# Side-chain swaps in an antibody against proteasome assembly chaperone 3

## The starting interface

The starting design is an antibody Fv modelled against proteasome assembly chaperone 3 from *Rhizoctonia solani*. It sits across the target's C-terminal helix, with its heavy and light chains reaching onto neighboring surfaces. All structures and binding effects described here are computed, and none is measured.

Target sequence: METTPTASPFKITSHYTPSDTEGGHHIVSHITHLIDSYFIWVGGTVERPDSLQVPPPQAGGLLADNEANQQDSIPDSRSVEILVAQAMQTGSLAKDFSCAMPTTQISTPALGVPIFRSRDSDESLALSQRLARRFKKQIFLSLDIPVLIKTSGQTSYFMSQVEKHLLVTLRSFNNQ

Starting design: VH: EVTLKESGPALVKPTQTLTLTCTFSGFSLSKSDAEVGWIRQPPGKALEWLANIYGNDIKIYNPSLKNRLTISKDTSKNQVVLTMTNMDPVDTATYYCARLSWFYADVWGQGTMVTVSS VL: DIQMTQSPSSLSASVGDRVTITCLASEDIDGELAWYQQKPGKAPKLLIYAADNLQSGVPSRFSGSGSGTDYTLTISSLQPEDFATYYCQQYFLLPYTFGGGTKVEIK

Co-folded model of the target and the binder:
């Protein structure tokens, strides 16, 4: 859900998609919404939002939003904010980082530039180009693939889950 | 084996709210990136996508119908519910729920016919 | 919205014929196209996803091809159970849209 903890001039949202497997890596992302751009960090975590020790929100600062229809195991937006912030603190913000620009020409890939290259991964460039073309926005994409995913040969599967996570998330913004 | 089944009223009067329930088995919205959606088909006409819901509770609606649609889920009951307000005779259709994979429907329910008439 | 134009809207064919159905998207959909078969009174059934990937359990006489805006479903040797209506669907951009359908009838 949307998270705006400070008086930022930008809308900032945090997102979470649970892993299909017990003990697997969940997908987490932090998205800064700009006028014609998204600035995205995406990574993985084995932590769950319900494992966090979160104090109850103060009544004066709380919107009573999602209480009525959240009978299933969907985490609240505050727990997701905290989880994503923790994942960013322990991860790398610039390990594999690219920028892509949309194009209007049919069959022309989005113009993309790697900003930082990982020694063992360049996945952010291709993904940012696909997202930029699809959403017709400039995409800054910082991708933090967990070390265990890389060393266990699961990079392709993890990247397919990352791409689905981002497609679903960005489509929901166009639907609000 | 994955199955889905739609339930709800067969007849609705104009201006009333339609509530449809999809009960499914063979998968869970809590354990996979599986997604459930609703598609309708007016008699003799093409299919029209309505809404999707995901395990992380992201909801995506057809923009032309967004102000009339609400989708929700109950993961413990393996159910997805679609609510459509202000029904009109043009909304007469067979309503399908489906499991989606990458936004296309790989398993469909049998559908339920909803007629909107006075 | 991305418009999906199917052609022909109907065709008549005999068992054993090669049948080709086309789907034209109003803009590039990057291969994010599905084909469905629907028999009267039944729900649609997925045949092809991602333009050319055959769904499990679908006979190999069905194939898909195309890229960009132009897509084709081919039935290499029509069988009696293949008389149905076929729909394409793009899932590249919201709203997801379907073609108008192609009815395949007995000649």
């Amino acid at each position: 859900m949307e998270t705006t903890p400070t008086a930022s001039p930008f809308k900032i949202t945090s997102h979470y998609t649970p892993s299909d497997t017990e003990g697997g890596h969940h997908i987490v992302s932090h998205i800064t919404h700009l006028i014609d751009s998204y600035f995205i960090w995406v990574g993985g975590t084995v932590e769950r939002p319900d494992s966090l020790q979160v104090p109850p929100p103060q009544a004066g600062g709380l919107l009573a939003d999602n209480e009525a229809n959240q009978q299933d195991s969907i985490p609240d937006s505050r727990s997701v904010e905290i989880l994503v912030a923790q994942a960013m603190q322990t991860g790398s913000l610039a390990k594999d980082f690219s920028c892509a620009m949309p194009t209007t020409q049919i069959s022309t890939p989005a113009l993309g530039v790697p900003i930082f290259r990982s020694r063992d991964s360049d996945e952010s460039l291709a993904l940012s180009q696909r997202l930029a073309r699809r959403f017709k926005k400039q995409i800054f994409l910082s991708l933090d693939i967990p070390v265990l995913i890389k060393t266990s040969g699961q990079t392709s599967y993890f990247m397919s889950q990352v791409e689905k996570h981002l497609l679903v998330t960005l489509r929901s913004f166009n639907n609000q | 084996e994955v199955t889905l089944k739609e339930s709800g009223p067969a007849l609705v009067k104009p201006t009333q709210t339609l509530t449809l329930t999809c009960t499914f088995s063979g998968f869970s919205l809590s354990k996979s990136d599986a997604e459930v959606g609703w598609i309708r088909q007016p008699p003799g006409k093409a299919l029209e996508w309505l809404a999707n819901i995901y395990g992380n509770d992201i909801k995506i609606y057809n923009p032309s119908l967004k102000n009339r649609l609400t989708i929700s889920k109950d993961t413990s009951k393996n159910q997805v519910v679609l609510t459509m307000t202000n029904m009109d005779p043009v909304d007469t259709a067979t309503y399908y729920c489906a499991r989606l994979s990458w936004f296309y429907a790989d398993v469909w329910g049998q559908g339920t016919m909803v007629t909107v008439s006075s | 919205d991305i418009q999906m134009t199917q052609s022909p809207s109907s065709l008549s064919a005999s068992v054993g014929d090669r049948v080709t159905i086309t789907c034209l998207a109003s803009e590039d959909i990057d291969g994010e196209l599905a084909w469905y078969q629907q028999k009267p009174g039944k729900a649609p059934k997925l045949l092809i996803y991602a333009a050319d990937n055959l769904q499990s359990g679908v006979p190999s006489r069905f194939s898909g091809s195309g890229s960009g805006t132009d897509y084709t479903l081919t039935i290499s040797s029509l069988q009696p159970e293949d008389f149905a209506t076929y729909y394409c669907q793009q899932y590249f951009l919201l709203p997801y849209t379907f073609g108008g359908g192609t009815k395949v009838e007995i000649k």

Antibody residues carry H: for the heavy chain or L: for the light chain, while target residues have no prefix. Numbering runs sequentially along each chain rather than following an antibody scheme.

At the center, CDR-H3 lays H:Trp102 against Glu163, Lys164 and Leu167, and H:Phe103 against Leu167, Val168 and Arg171. CDR-H2 extends from this helix to Thr17 and Ile74, while H:Glu35 of CDR-H1 forms a salt bridge with Lys164. On the light chain, acidic CDR-L1 residues face Arg133, Arg134 and Lys136, and CDR-L3 hydrogen-bonds to Arg171.

Each candidate is made from, and compared with, the best design so far, called the reference. Initially this is the starting design.

## CDR-H2 and CDR-L3

The first candidate, H:Asn56Gly, is a poorer predicted binder. In the reference, this CDR-H2 asparagine hydrogen-bonds to Thr17. Glycine removes the side chain and makes the backbone more flexible, and either could be costly. The candidate cannot be placed reliably on the target, so the cause remains uncertain. Asparagine stays.

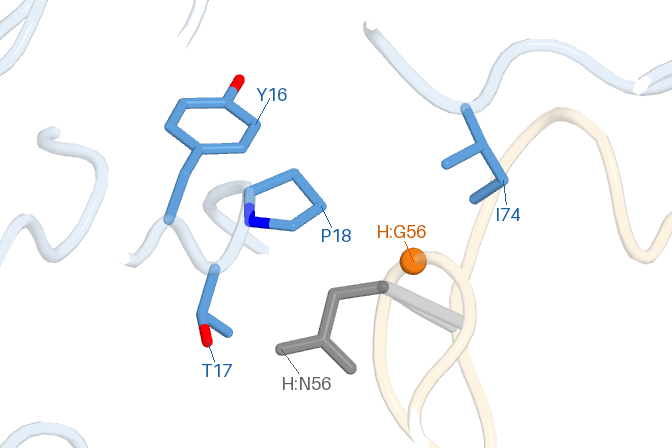
H:Asn56Gly, laid onto the reference pose near Tyr16, Thr17, Pro18 and Ile74, with the old side chain in gray, the new residue in orange and target residues in blue. Here and below, any dashes link polar atoms that lie close in one sampled model; the text counts only contacts that most of the models share.

In CDR-L3, L:Phe92Gln is computed to be unfavorable and is set aside. The phenylalanine rests against Arg134, while its backbone hydrogen-bonds to Arg134 and Arg171. Glutamine has the same backbone groups, which suggests that the ring contributes by packing or by positioning the loop. No dependable pose is available to confirm this.

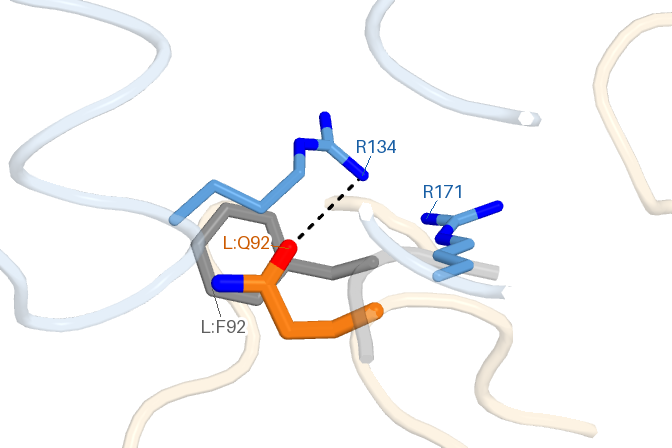
L:Phe92Gln beside target residues Arg134 and Arg171.

H:Gly55Lys gives a far better predicted binder and becomes the reference. Where glycine has no consistent contact, lysine reaches from CDR-H2 to lie against Pro18 and form a salt bridge with Asp20. Its hydrocarbon stem suits the proline ring, and its positive tip complements the carboxylate.

The pose also shifts, giving up the H:Asp33 backbone hydrogen bond to Lys164, the L:Glu27 salt bridge with Lys136 and the L:Asp28 hydrogen bond to Ser107. The new interactions apparently outweigh these losses.

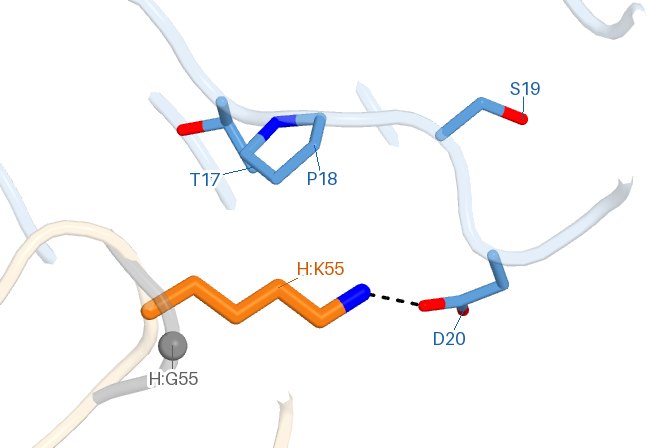
H:Gly55Lys with the target segment Thr17, Pro18, Ser19 and Asp20.

## The heavy chain on and around the C-terminal helix

Together, the CDR-H3 swaps H:Trp102Tyr/H:Phe103Tyr are predicted to be very harmful, and neither is kept. The original rings cover the helix at Ser160, Glu163, Lys164, Leu167, Val168 and Arg171. Tyrosine shrinks the first ring system and brings a hydroxyl to both sites, which may be costly to bury. With no trustworthy pose and both swaps made at once, the loss cannot be assigned to either.

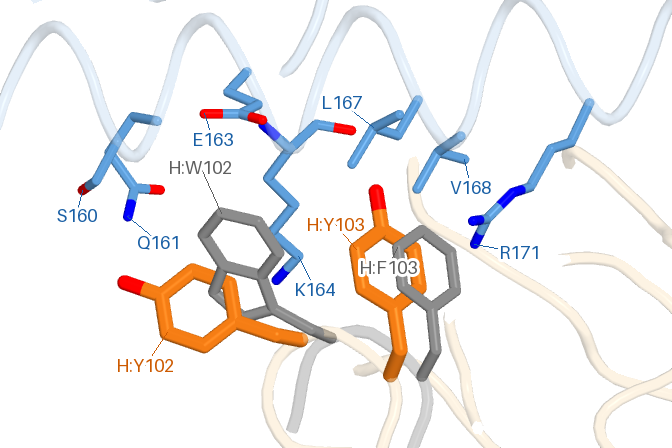
H:Trp102Tyr/H:Phe103Tyr, laid onto the reference pose beside helix residues including Glu163, Lys164, Leu167, Val168 and Arg171.

The CDR-H2 candidate H:Asp57Tyr/H:Ile60Trp is a poorer predicted binder, leaving the reference unchanged. H:Tyr57 retains the aspartate's contact with Ile74, adds Pro75 and hydrogen-bonds to the Tyr16 backbone. H:Trp60 settles against Asn175, whereas isoleucine only grazes Val168, Arg171 and Asn175.

However, the antibody moves. H:Glu35 trades its salt bridge with Lys164 for one with Arg171, and H:Tyr54 gains packing against Thr17 and Lys164. Hydrogen bonds disappear between H:Asn56 and the Tyr16 backbone, and between the L:Phe92 backbone and Arg171. The larger rings may gain local contact at the expense of the overall fit.

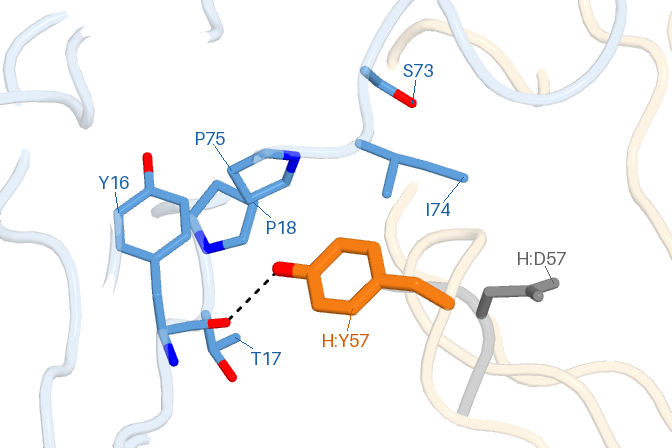
The H:Asp57Tyr swap near target residues including Tyr16, Ile74 and Pro75.

H:Trp102Phe is computed to be unfavorable, so tryptophan remains. Its indole spans Ser160, Glu163, Lys164 and Leu167, while the smaller phenyl ring reaches only Lys164. A hydrogen bond from H:Asn56 to Thr17 and contact between H:Ile58 and Thr169 appear but do not compensate. Broad coverage of the helix probably matters here, which would also fit the result for the paired tyrosines.

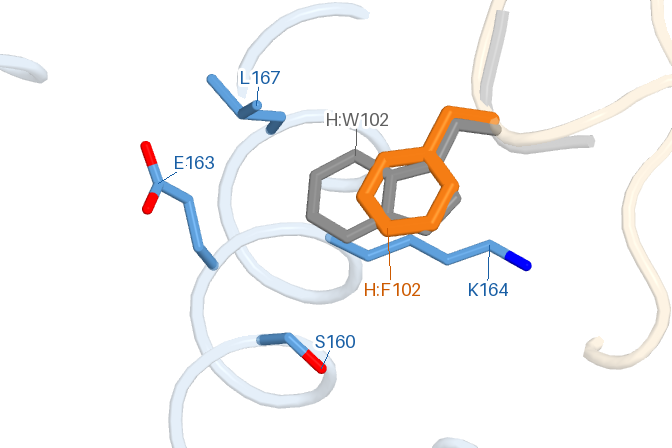
H:Trp102Phe with Ser160, Glu163, Lys164 and Leu167 of the target.

H:Ile60Leu is predicted to be helpful and is carried forward. The isoleucine's glancing contacts give way to leucine packing against Arg171 and Ser172. These side chains are the same size, but leucine branches farther from the backbone, so the benefit plausibly comes from shape.

Elsewhere, H:Asn56 switches its hydrogen bond from the Tyr16 backbone to Thr17, H:Ile58 meets Thr169 and L:Asp28 meets Ile106. L:Tyr96 loses its packing against Arg171.

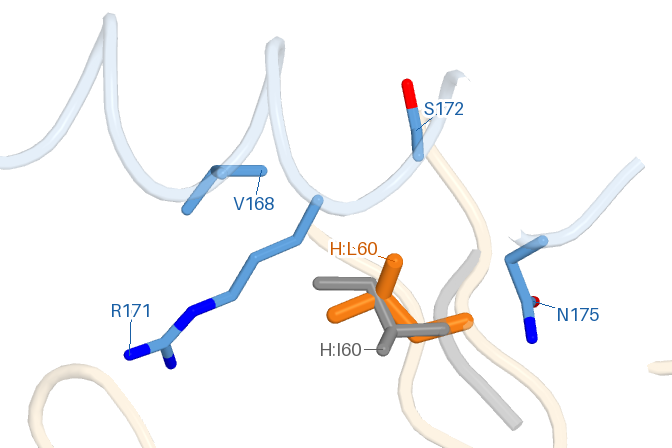
H:Ile60Leu alongside Val168, Arg171, Ser172 and Asn175.

With H:Asp33Leu/H:Tyr61Asn, the candidate is a better predicted binder, and both swaps enter the reference. In CDR-H1, H:Asp33 has no stable partner by this stage, whereas leucine rests against Asp20. Removing a negative charge near that acidic residue may also help. In CDR-H2, H:Asn61 keeps the backbone hydrogen bond that tyrosine makes to Asn175. The visible change is thus at H:Leu33, but neither swap is tested alone, and the credit belongs to the pair.

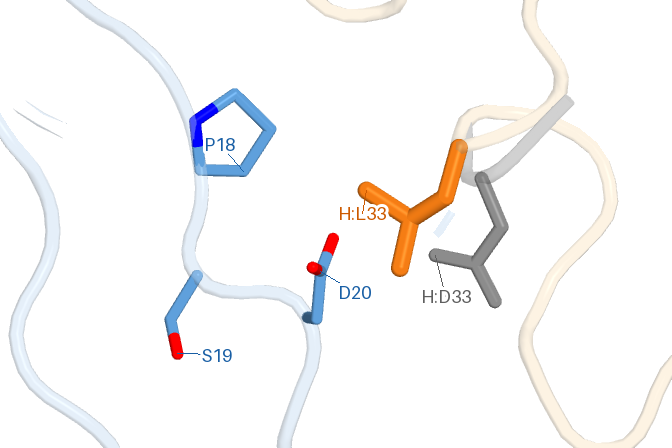
The H:Asp33Leu swap next to Pro18, Ser19 and Asp20.

## The basic patch and the Ile74 loop

L:Leu93Trp is predicted to be harmless, but it offers no clear gain and is not adopted. Both residues merely brush Arg134 from CDR-L3, so the added bulk seems to find no further surface to cover.

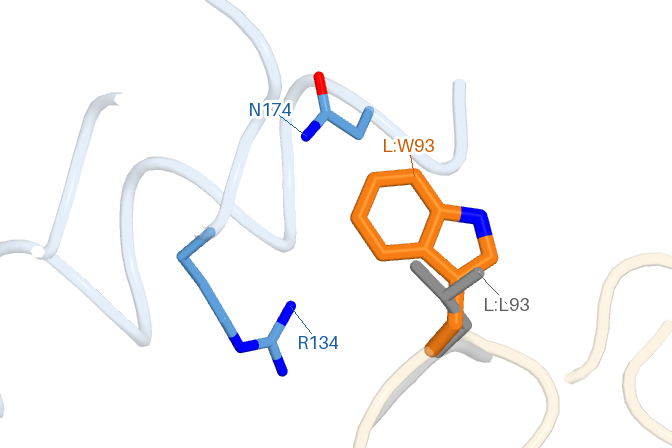
L:Leu93Trp with target residues Arg134 and Asn174.

Predicted binding is about the same with H:Asp57Arg, and the reference keeps aspartate. Either side chain lies against Ile74, and the candidate adds a framework contact between H:Lys66 and Gln176. Tolerance of a reversal suggests that charge matters little at this CDR-H2 position.

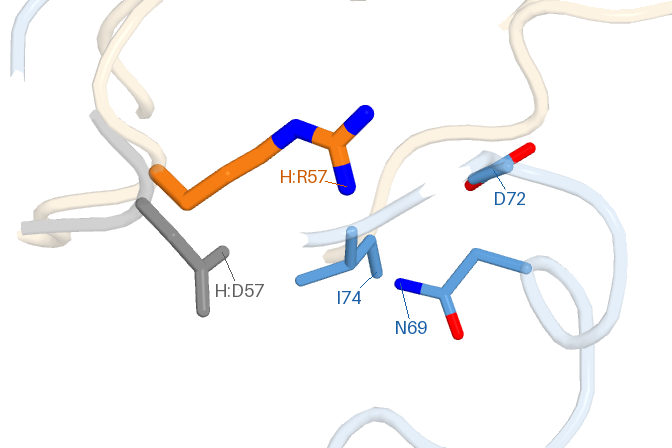
H:Asp57Arg near Asn69, Asp72 and Ile74.

In CDR-L1, L:Asp28Arg is computed to be neutral and is not retained. Arginine preserves the contact with Ile106 but puts positive charge near Arg133, and the L:Phe92 backbone loses its hydrogen bond to Arg134. These changes look unfavorable, so the contacts do not explain the lack of a penalty.

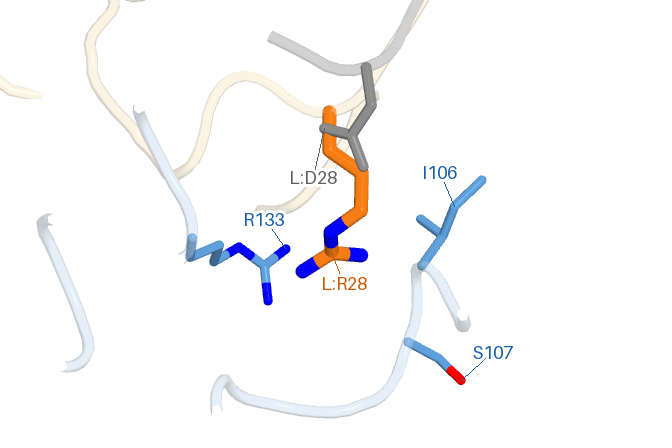
L:Asp28Arg with Ile106, Ser107 and Arg133.

## CDR-H2 between the helix and the Asp20 loop

H:Ile58Phe makes a poorer predicted binder, and isoleucine stays. The branched side chain touches both Val168 and Thr169, while phenylalanine keeps only Val168. A flat, rigid ring probably follows this part of the helix less well, despite being larger and similarly hydrophobic.

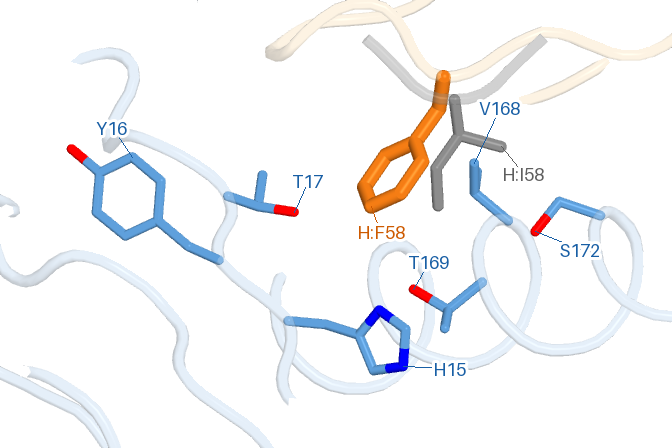
H:Ile58Phe among target residues including Tyr16, Val168, Thr169 and Ser172.

H:Lys55Gln is computed to be strongly unfavorable, so lysine is retained. In the current reference it lies along Thr17 and Pro18, hydrogen-bonds to the Pro18 backbone and pairs with Asp20. Glutamine keeps only the Pro18 packing, and neighboring H:Asn56 loses its packing against Thr17. Since both glycine and glutamine fall far short of lysine, reach combined with positive charge is the likely requirement.

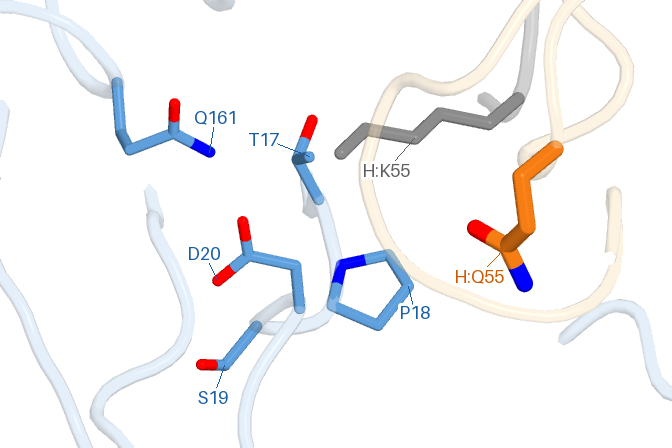
H:Lys55Gln with Thr17, Pro18, Ser19, Asp20 and Gln161.

## Around Arg171 and Arg134

The candidate H:Phe103Asp/L:Leu93Tyr is a comparable predicted binder and does not replace the reference. In CDR-H3, aspartate exchanges the ring's packing against Leu167, Val168 and Arg171 for a salt bridge with Arg171. L:Tyr93 skims Arg133, Arg134 and Lys136, much as leucine skims Arg134. H:Asn56 gains a hydrogen bond to the Tyr16 backbone and loses packing against Thr17. The salt bridge may offset the lost hydrophobic contact, although a contribution from the light-chain swap cannot be excluded.

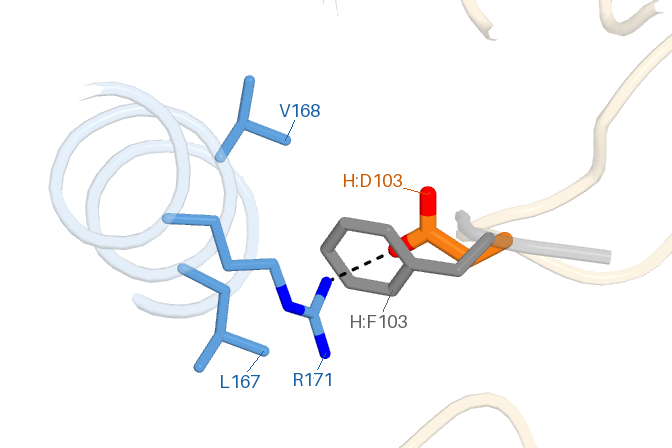
The H:Phe103Asp swap beside Leu167, Val168 and Arg171.

## CDR-H1

H:Ser32Ala is predicted to be harmless, without earning a place in the reference. Serine touches Asp72, while alanine has no lasting target contact, which suggests that this interaction contributes little.

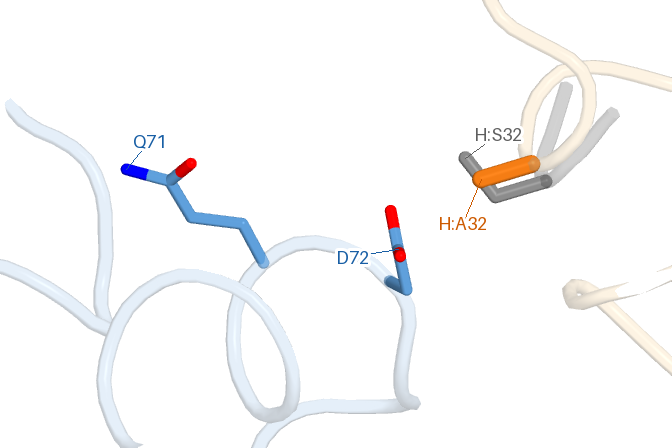
H:Ser32Ala near Gln71 and Asp72.

H:Ser30Asp leaves computed binding essentially unchanged and is not carried forward. Serine has no regular partner, and aspartate only just reaches Ser19 and Asp20. The added charge is probably too exposed to solvent to matter much.

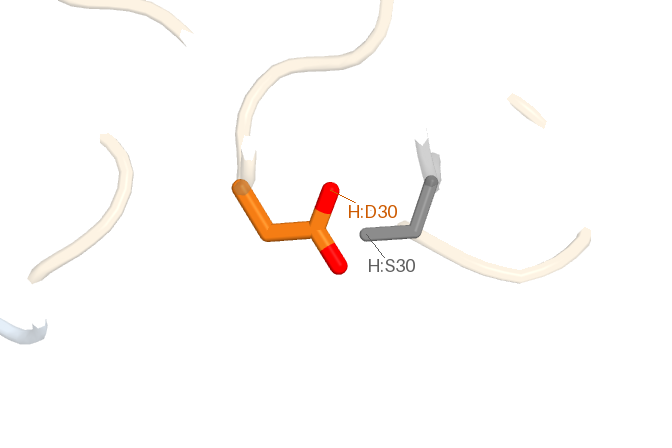
H:Ser30Asp, with the reference laid onto the candidate's pose and no target residue close enough to be drawn.

## The whole interface

The best design of the series carries H:Asp33Leu/H:Gly55Lys/H:Ile60Leu/H:Tyr61Asn, with the light chain unchanged. It is a far better predicted binder than the starting design, and its interface is modelled with confidence.

Final design: VH: EVTLKESGPALVKPTQTLTLTCTFSGFSLSKSLAEVGWIRQPPGKALEWLANIYKNDIKLNNPSLKNRLTISKDTSKNQVVLTMTNMDPVDTATYYCARLSWFYADVWGQGTMVTVSS VL: DIQMTQSPSSLSASVGDRVTITCLASEDIDGELAWYQQKPGKAPKLLIYAADNLQSGVPSRFSGSGSGTDYTLTISSLQPEDFATYYCQQYFLLPYTFGGGTKVEIK

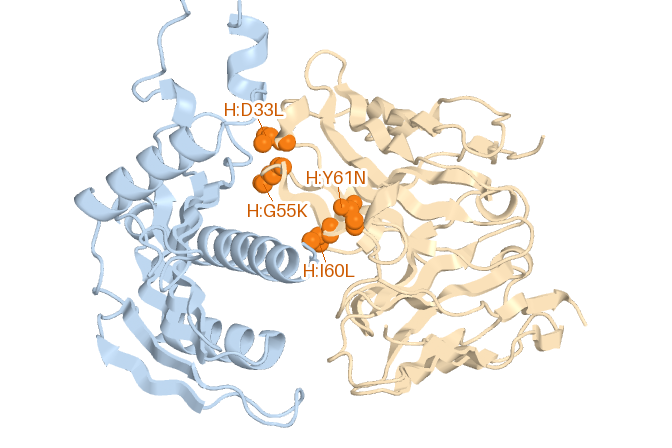
The final complex, with the target in pale blue, the antibody in pale orange and the side chains that differ from the start as orange spheres.

At the target's Pro18 and Asp20, the predictions strongly favor a long, positive side chain, supplied by H:Lys55. They also favor a hydrogen-bonding neighbor, H:Asn56, at Thr17. Uncharged H:Leu33 beside Asp20 is favored in combination with H:Asn61.

Along the C-terminal helix, they favor the broad ring of H:Trp102 and branched aliphatic side chains at H:Ile58 and H:Leu60. H:Phe103 covers the same helix, though an acid that pairs with Arg171 may serve about as well. On the light chain, aromatic L:Phe92 is preferred to glutamine against Arg134. H:Glu35, L:Asp30 and L:Glu32 supply modelled salt bridges to the target's basic residues, but no swap tests them.

The predictions show little to gain from the swaps tried at H:Ser30, H:Ser32, L:Asp28 and L:Leu93, or from reversing the charge of H:Asp57. They weigh against removing the charge of H:Lys55 or the side chain of H:Asn56, shrinking H:Trp102, and introducing bulky rings at H:Ile58 or at heavy-chain positions 57 and 60 together.